# Reading a nanobody interface on a Cellulomonas deaminase

A glutamine projects from a helix of the target, the 2-iminobutanoate/2-iminopropanoate deaminase of Cellulomonas, and meets both CDR1 and CDR3 of our starting nanobody. Charged residues share its helix, and a strand and loop lie alongside. What would you place against this surface?

All structures here are computed, and each change in binding is a model's assessment of the variant's interface rather than a measurement.

Target sequence: MPDVLRIPTPHSYSAAVAAGDLVFLGLHRGFGETFDAQLHDALRQVGATLEQCGAHLHDLVKVQVWLADVADLPAMEHAFVEHFPADGFPARMTATTQFWDADCRVMVEGVAYRGQGRP

Starting nanobody: QVQLQESGGGLVQAGGSLRLSCAAAGRTDDIVNVGWFRQAPGKEREFVGTMIWESGSTYYADSVKGRFIISRDNAKNTVYLQMNSLKPEDTAVYYCAAFTYDDDREGYHFYWGQGTQVTVSS

Backbone model:
């Protein structure tokens, strides 16, 4: 079996699990006073986690975005246009949910594909 | 905050060995894992391998598996990359990087060293 890399957290889940060419992301939330600050920080943290697994933000093939408030959807979509090239958007589903932390407005999870080695 | 300093790079003949060091300072209690990366001229930086801090478990890129070994010295907060059976294609600037998790309000962070050059001559 291929090696499985698990990037731990102090909680009962991994920040990421890399198995073969795929990297499965756990819960990522960002911090900041505004929705925009939280989302950009969440994407920064996703990028950092992916780099530990030999992948990059633009290797995302699937994302799931969870919002506290559906009114933040247009801002979330604008942020993705800013962070990904037009021919490189990951598959995405967006849903609303109630977060445990009252200040949290967005969480991100997803799957990256490392494929062939990066150049 | 974590500060990292690589050392041990240099010129080595193909088939030879070299050991790189990565000294960690600062808030080292937050470290989740320390990884090694490399960047050859004109290429993107690539993952070499990583060690999970708490367990000591290691994981390597296919291109170096069986030739490179990551280890650490807890007393010195230092991670090593032992590079054996070196090839000209291993020529690159090598970086160590620490992935940290801060429960308070900073989350996950990735800190880079400054890099050390490894040149493998044929």
């Amino acid at each position: 079996m291929p090696d499985v890399l698990r990037i731990p957290t102090p909680h009962s889940y991994s920040a990421a699990v890399a198995a073969g060419d795929l990297v499965f992301l756990g819960l990522h939330r960002g911090f900041g006073e505004t929705f925009d600050a939280q989302l950009h920080d969440a994407l920064r943290q996703v990028g950092a986690t992916l780099e530990q697994c030999g992948a990059h933000l633009h290797d995302l093939v699937k994302v799931q975005v969870w919002l506290a408030d559906v009114a933040d959807l247009p801002a979330m979509e604008h942020a993705f246009v800013e962070h990904f090239p037009a021919d490189g958007f990951p598959a995405r589903m967006t849903a609303t949910t109630q977060f445990w932390d009252a200040d949290c407005r967005v969480m991100v999870e997803g799957v990256a594909y490392r494929g062939q080695g990066r150049p | 905050q974590v500060q990292l300093q690589e050392s041990g790079g240099g010129l080595v003949q193909a088939g030879g060995s070299l050991r790189l060091s990565c000294a960690a300072a600062g808030r080292t209690d937050d470290i989740v894992n320390v990884g090694w990366f490399r960047q050859a001229p004109g290429k993107e930086r690539e993952f070499v391998g990583t060690m999970i801090w708490e367990s000591g478990s290691t994981y390597y890129a296919d291109s170096v598996k069986g030739r490179f070994i990551i280890s650490r010295d807890n007393a010195k907060n230092t991670v090593y990359l032992q590079m054996n059976s070196l090839k000209p294609e291993d020529t690159a600037v090598y970086y160590c990087a620490a992935f940290t998790y801060d429960d308070d309000r900073e989350g996950y962070h990735f800190y880079w060293g400054q890099g050390t050059q490894v040149t493998v001559s044929s």

Numbering runs sequentially along each chain, without an antibody scheme, making that glutamine Gln52. Mutated residues always belong to the binder.

## Round 1: Glu106Phe and Tyr108Phe

Problem: In CDR3, Glu106 grazes the target, while Tyr108 rests against target Thr9, Ala15, His28 and Gln45. What happens if both become phenylalanine?

Solution: Predicted binding is stronger, and both mutations stay. Phe108 keeps the tyrosine's contacts, suggesting the hydroxyl is dispensable, and Phe106 adds a backbone hydrogen bond to target Arg44. Either could account for the gain.

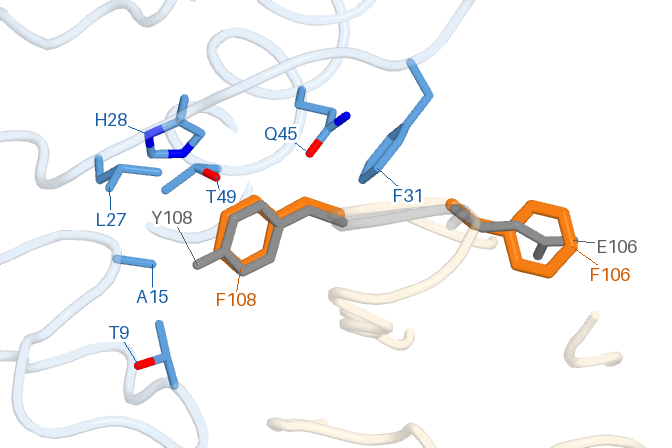
Glu106Phe and Tyr108Phe, old side chains gray and new ones orange, near target His28, Phe31 and Gln45 in blue. The close-ups each come from a single predicted structure, whose polar contacts are dashed; the description keeps to bonds found in a majority of the models.

## Round 2: Phe110Arg

Problem: Phe110 in CDR3 lies against target Glu51 and Gln52. How does arginine fare there?

Solution: Predicted affinity rises sharply, and Arg110 is carried forward. It forms a salt bridge with target Glu51, whose carboxylate probably prefers a positive partner to a nonpolar ring.

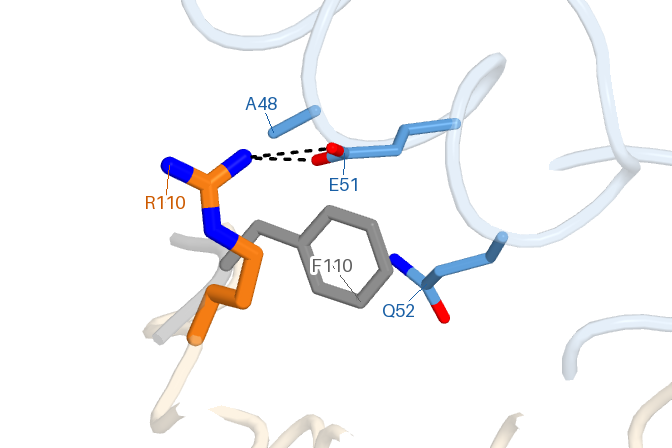
Phe110Arg beside target Ala48, Glu51 and Gln52.

## Round 3: Tyr59Phe and Phe99Asn

Problem: Tyr59 in CDR2 touches target Asp3 and Leu5 and hydrogen-bonds to Arg114 and the Gly20 backbone. Phe99 in CDR3 covers target Glu51 and Gln52. What do phenylalanine and asparagine, respectively, change?

Solution: The variant comes out far behind the best design so far in the prediction. Phe59 lacks the hydrogen bonds, and Asn99 reaches only target Gln52. Either loss may matter.

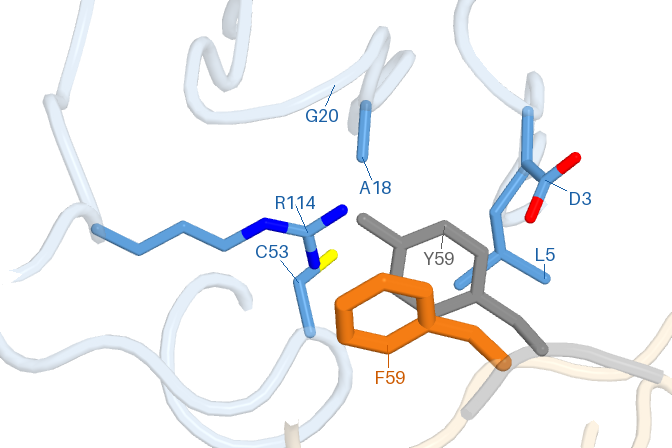
Tyr59Phe near target Leu5, Gly20 and Arg114.

## Round 4: Asn33Ala and Gly107Val

Problem: Asn33 in CDR1 hydrogen-bonds to target Gln52, and Gly107 in CDR3 brushes target Gln45. What if the first shrinks to alanine and the second grows to valine?

Solution: Predicted binding is much weaker. Val107 presses on target Gln45, Ala33 loses the hydrogen bond, and the nanobody shifts. The missing bond or a stiffer loop could be responsible.

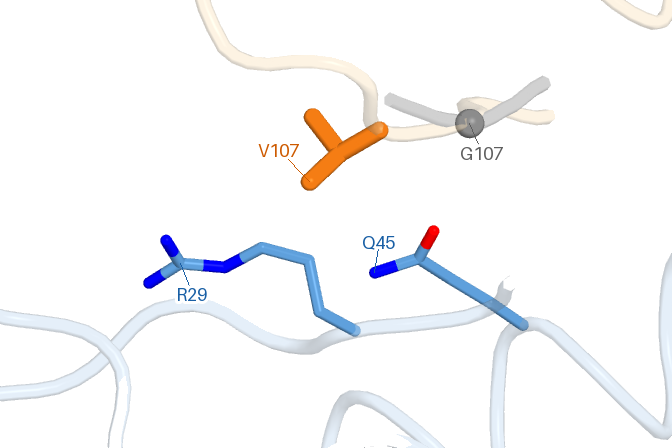
Gly107Val near target Arg29 and Gln45.

## Round 5: Val32Tyr, Asn33Gln and Gly107Ala

Problem: Val32 in CDR1 touches target Pro8, Asn33 bonds to target Gln52, and Gly107 skims target Gln45. What follows from enlarging all three?

Solution: Predicted affinity falls steeply. Each new side chain adds contact, yet binder Phe108 loses its packing on target Ala15 and its backbone bond to Gln45. The added bulk may unseat CDR3.

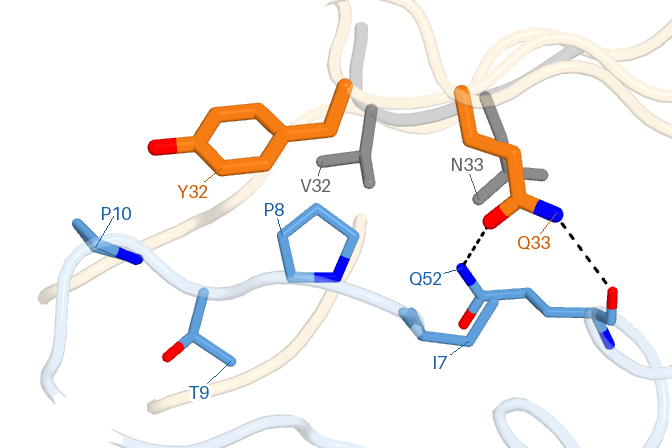
Val32Tyr and Asn33Gln near target Pro8, Pro10 and Gln52.

## Round 6: Asp103Thr

Problem: Asp103 in CDR3 hydrogen-bonds to target His11. What does threonine do in its place?

Solution: Predicted binding is about the same, so Asp103 stays. Thr103 hardly reaches the target, but binder Tyr101 now bonds to target His11, perhaps compensating.

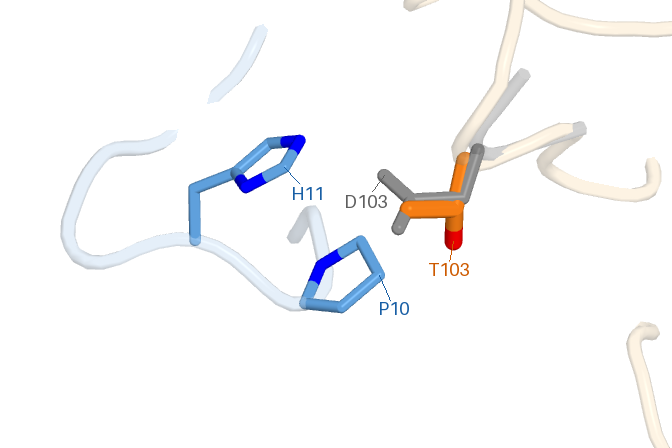
Asp103Thr beside target Pro10 and His11.

## Round 7: Tyr101Leu

Problem: Tyr101 in CDR3 lies along target Thr9 and Pro10. How does leucine compare?

Solution: The variant is predicted to bind worse. Leu101 holds only target Pro10, while binder Asp103 and Arg105 lose their links to target His11 and Asp41, respectively. A flat ring probably covers this loop better than a branched chain.

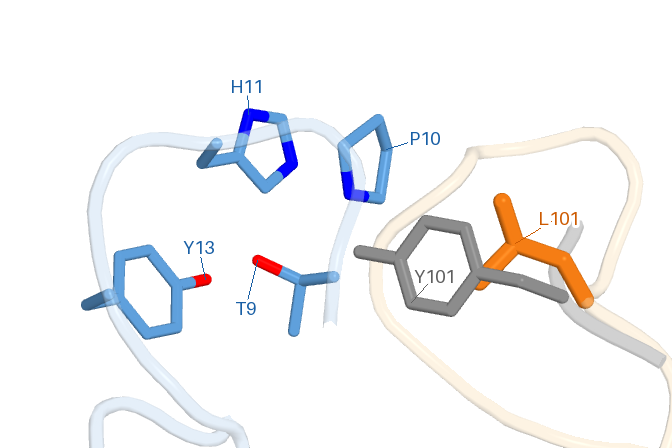
Tyr101Leu against target Thr9, Pro10 and His11.

## Round 8: Phe108Thr

Problem: In the best design so far, Phe108 sits among target Ile7, Ala15 and Gln52, with a backbone bond to Gln45. What would you expect from threonine?

Solution: Predicted affinity falls a long way. Thr108 makes backbone bonds to target Arg44 and Gln45 but gives up the ring's packing, which those bonds apparently cannot replace.

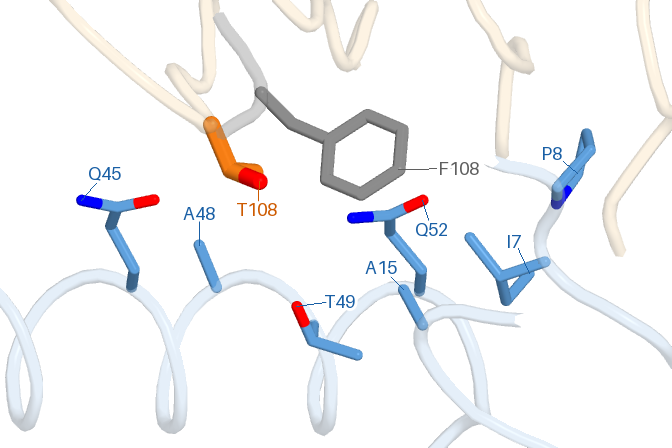
Phe108Thr among target Ile7, Ala15, Gln45 and Gln52.

## Round 9: Asp103Glu

Problem: Glutamate carries the same charge as Asp103, the partner of target His11, on a longer arm. Does length matter?

Solution: The two designs come out roughly level in the prediction, and aspartate remains. Glu103 leans on target Pro10 without bonding to His11, suggesting that bond contributes little.

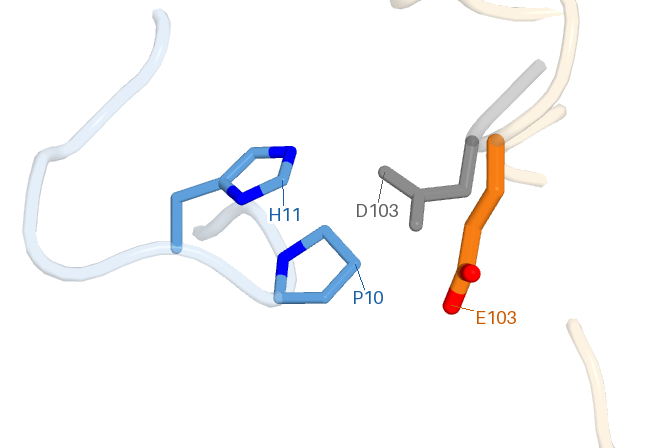
Asp103Glu beside target Pro10 and His11.

## Round 10: Tyr59Ala, Asp103Leu and Phe108Asn

Problem: Tyr59 meets target Leu5 and Arg114, Asp103 meets target His11, and Phe108 meets target Ile7, Ala15 and Gln52. How do alanine, leucine and asparagine fare together?

Solution: Predicted binding is far weaker. The nanobody moves, Ala59 scarcely reaches target Leu5, and Leu103 touches target Pro10. Asn108 trades packing for hydrogen bonds to target Thr49 and Gln52. Losing the aromatic rings is the likely cost, though their shares are unknown.

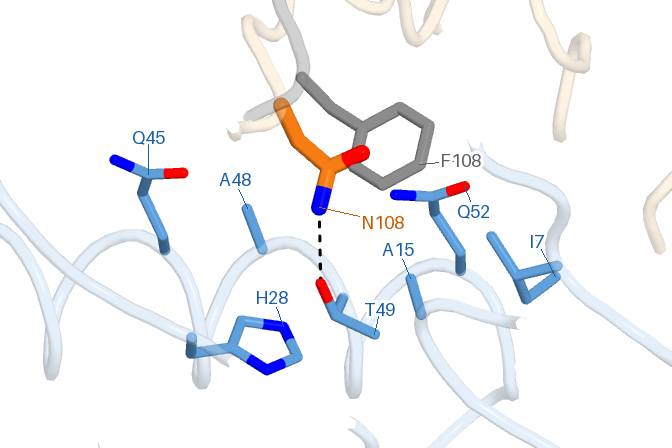
Phe108Asn near target Gln45, Thr49 and Gln52.

## Round 11: Tyr101Arg

Problem: Suppose Tyr101, lying on target Thr9 and Pro10, becomes arginine. Which way does the prediction move?

Solution: This design is predicted to bind much worse. Arg101 keeps only target Pro10, and the binder's links to target His11 and Asp41 vanish, as with leucine. Contacts alone do not explain the larger penalty; charge against a nonpolar proline may contribute.

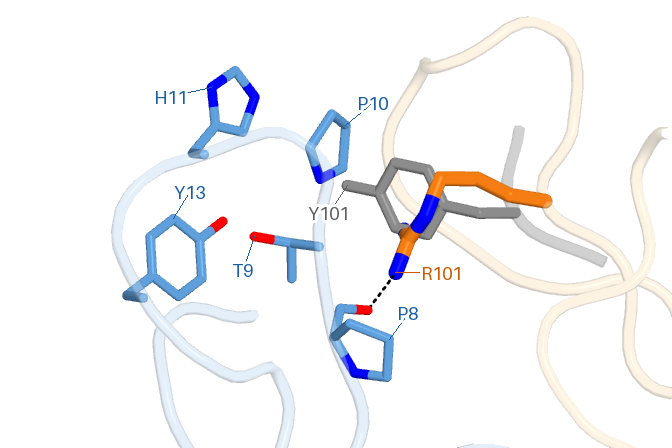
Tyr101Arg near target Thr9, Pro10 and His11.

## Round 12: Phe108Met

Problem: Methionine is hydrophobic and flexible. How does it serve where Phe108 touches target Ile7, Ala15 and Gln52?

Solution: It comes out far behind in the prediction. Like threonine, Met108 settles on target Gln45 and leaves the ring's partners. The site seems to need aromatic shape as well as hydrophobicity.

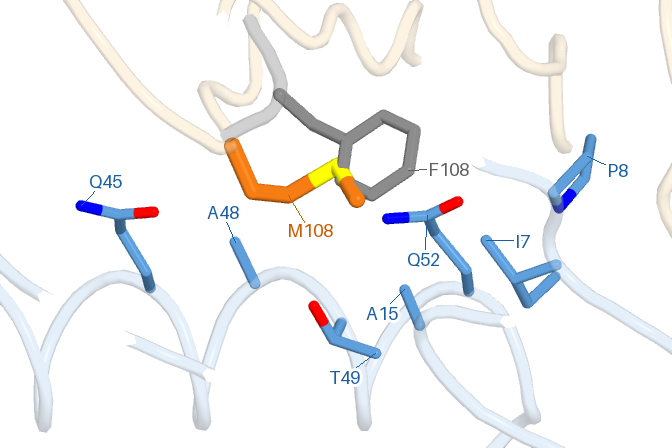
Phe108Met among target Ile7, Ala15, Gln45 and Gln52.

## Round 13: Phe99Gly

Problem: Phe99 covers target Glu51 and Gln52. What happens with no side chain there?

Solution: Predicted affinity falls sharply. Gly99 only skims target Gln52, and the nanobody repositions. Bulk here probably braces CDR3 against the helix, and glycine may also loosen the backbone.

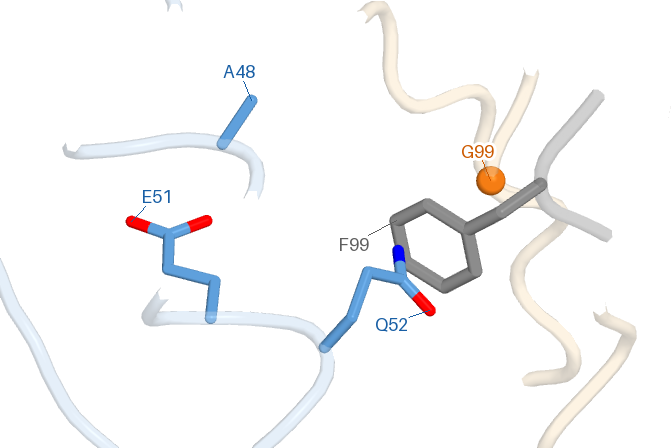
Phe99Gly facing target Ala48, Glu51 and Gln52.

## Round 14: Tyr101Leu and Asp104Glu

Problem: Leucine again replaces Tyr101 on target Thr9 and Pro10, while Asp104, which grazes target Phe31, lengthens to glutamate. How does the pair do?

Solution: Predicted binding is weaker. Glu104 now rests on target Phe31, but Leu101 again touches only Pro10. The extra reach apparently does not repay the lost ring.

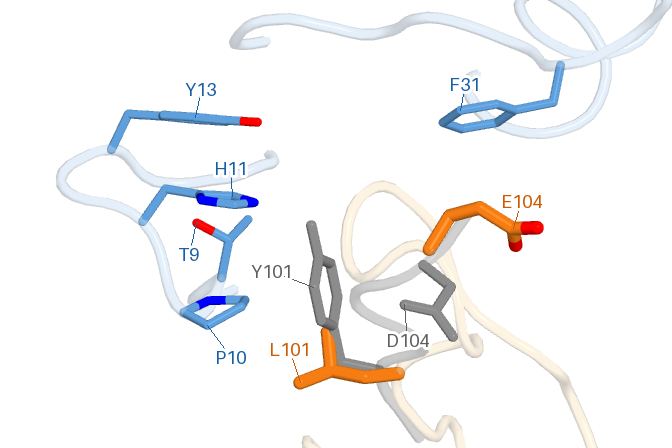
Tyr101Leu and Asp104Glu near target Pro10, His11 and Phe31.

## Round 15: Phe99Leu, Tyr101Phe and His109Asp

Problem: Phe99 touches target Glu51 and Gln52, Tyr101 touches target Thr9 and Pro10, and His109 has no steady partner. What do these CDR3 mutations bring?

Solution: The variant comes out ahead in the prediction and becomes the best design so far. In a shifted pose, Leu99 fits among target Ile7, Ala48, Thr49 and Gln52, Phe101 spans target Thr9 to His11, and Asp109 forms a salt bridge with target Arg44. Closer fit and charge pairing plausibly help, but no mutation can be credited alone.

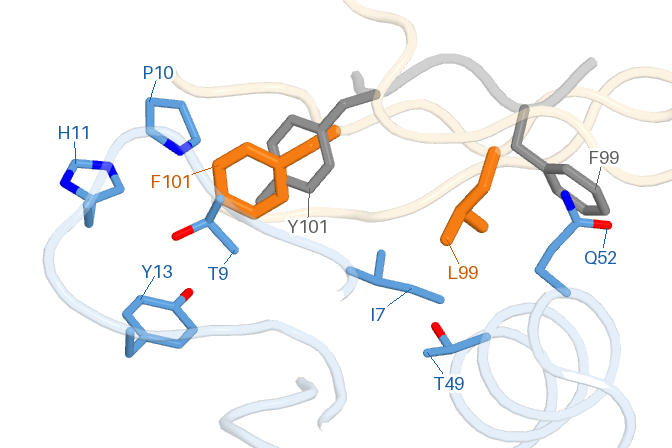
Phe99Leu and Tyr101Phe near target Ile7, Pro10, His11 and Gln52.

## Round 16: Asn33Lys and Asp103His

Problem: Asn33 hydrogen-bonds to target Gln52, and Asp103 contacts target Pro10 and His11. What about lysine and histidine?

Solution: Predicted binding is much weaker. The nanobody cannot be placed reliably, so there are no new contacts to read. Because position 103 tolerates other substitutions, the long, charged Lys33 is the likelier cause.

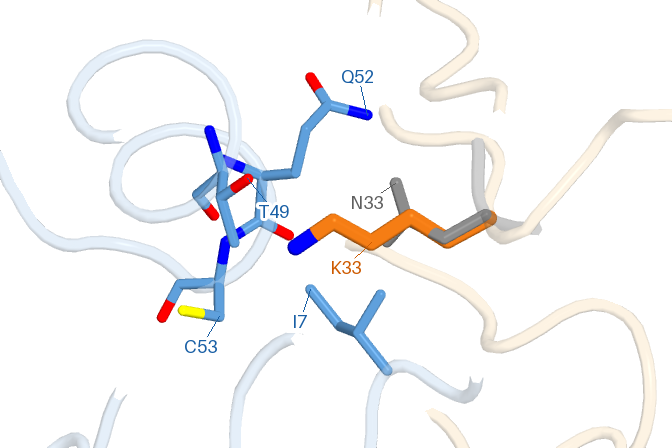
Asn33Lys, laid onto the earlier design's pose, near target Ile7, Thr49 and Gln52.

## Round 17: Tyr59Ser, Ala98Phe and Phe101Leu

Problem: Tyr59 contacts target Leu5 and Arg114, Ala98 in CDR3 brushes target Gln52, and Phe101 spans target Thr9 to His11. What comes of removing two rings and adding another?

Solution: Predicted affinity falls. Ser59 loses target Arg114, Phe98 finds no lasting partner, and Leu101 retains only target Pro10. Leucine's earlier showing suggests it bears part of the cost.

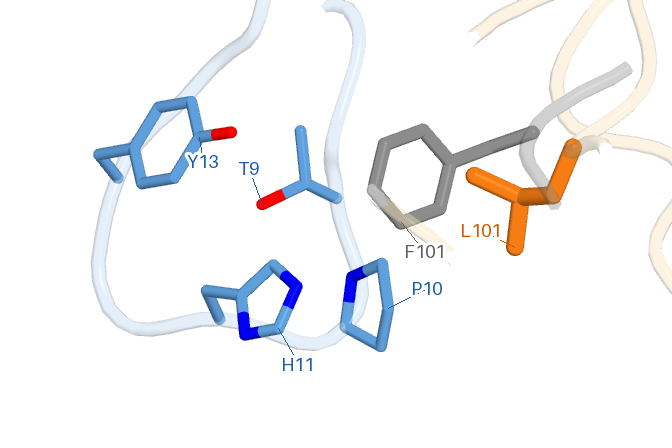
Phe101Leu against target Thr9, Pro10 and His11.

## Round 18: Ile52Phe and Arg110Tyr

Problem: The binder's Ile52, in CDR2, lines the target strand from Leu5 to Pro8, and Arg110 pairs with target Glu51. What if both turn aromatic?

Solution: The variant is predicted to bind far worse. Phe52 keeps the strand contacts, while Tyr110 hydrogen-bonds to target Thr49 but forfeits the salt bridge. That loss fits round 2, though Phe52 may contribute.

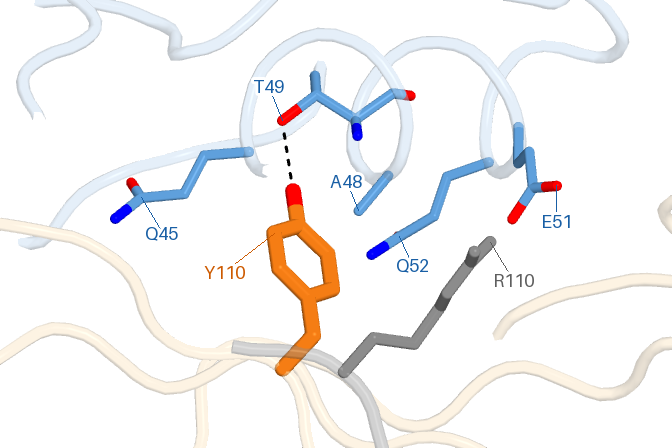
Arg110Tyr beside target Thr49, Glu51 and Gln52.

## The resulting design

The overall best comes from round 15 and carries Phe99Leu, Tyr101Phe, Glu106Phe, Tyr108Phe, His109Asp and Phe110Arg. It is predicted to bind far better than the start, with a confidently modelled interface.

Final nanobody: QVQLQESGGGLVQAGGSLRLSCAAAGRTDDIVNVGWFRQAPGKEREFVGTMIWESGSTYYADSVKGRFIISRDNAKNTVYLQMNSLKPEDTAVYYCAALTFDDDRFGFDRYWGQGTQVTVSS

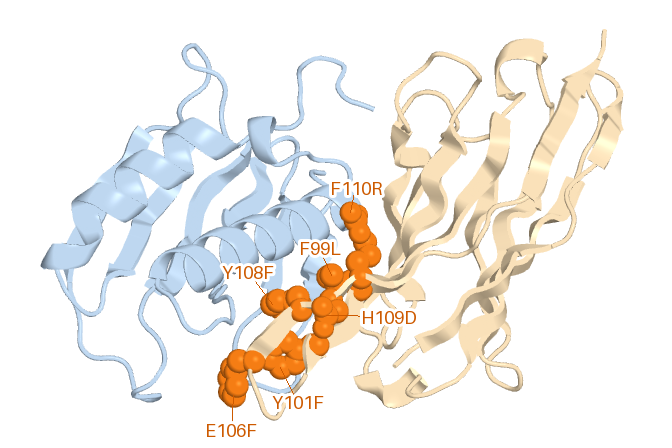
The whole final complex, target pale blue and binder pale orange, with side chains that differ from the start as orange spheres.

## What does this target want from a binder?

Along the helix, the predictions favor complementary charge. Binder Arg110 opposite target Glu51 is the clearest case, because that mutation gives a large gain alone. Binder Asp109 opposite target Arg44 follows the same logic, although it appears only in combination.

They also favor aromatic rings at two binder positions: phenylalanine at 108, near target Ala15, and phenylalanine or tyrosine at 101, over target Pro10. Binder position 99 appears to need hydrophobic bulk against the helix, with leucine or phenylalanine serving. Evidence from combined mutations supports keeping binder Asn33 against target Gln52, Tyr59 against target Leu5 and Arg114, and glycine at binder position 107. Binder position 103 is more forgiving, accepting threonine or glutamate.

The predictions argue against nonaromatic replacements at 101 or 108, glycine at 99, and giving up the positive charge at 110. New contacts elsewhere seldom appear to make up for losing that packing or that salt bridge.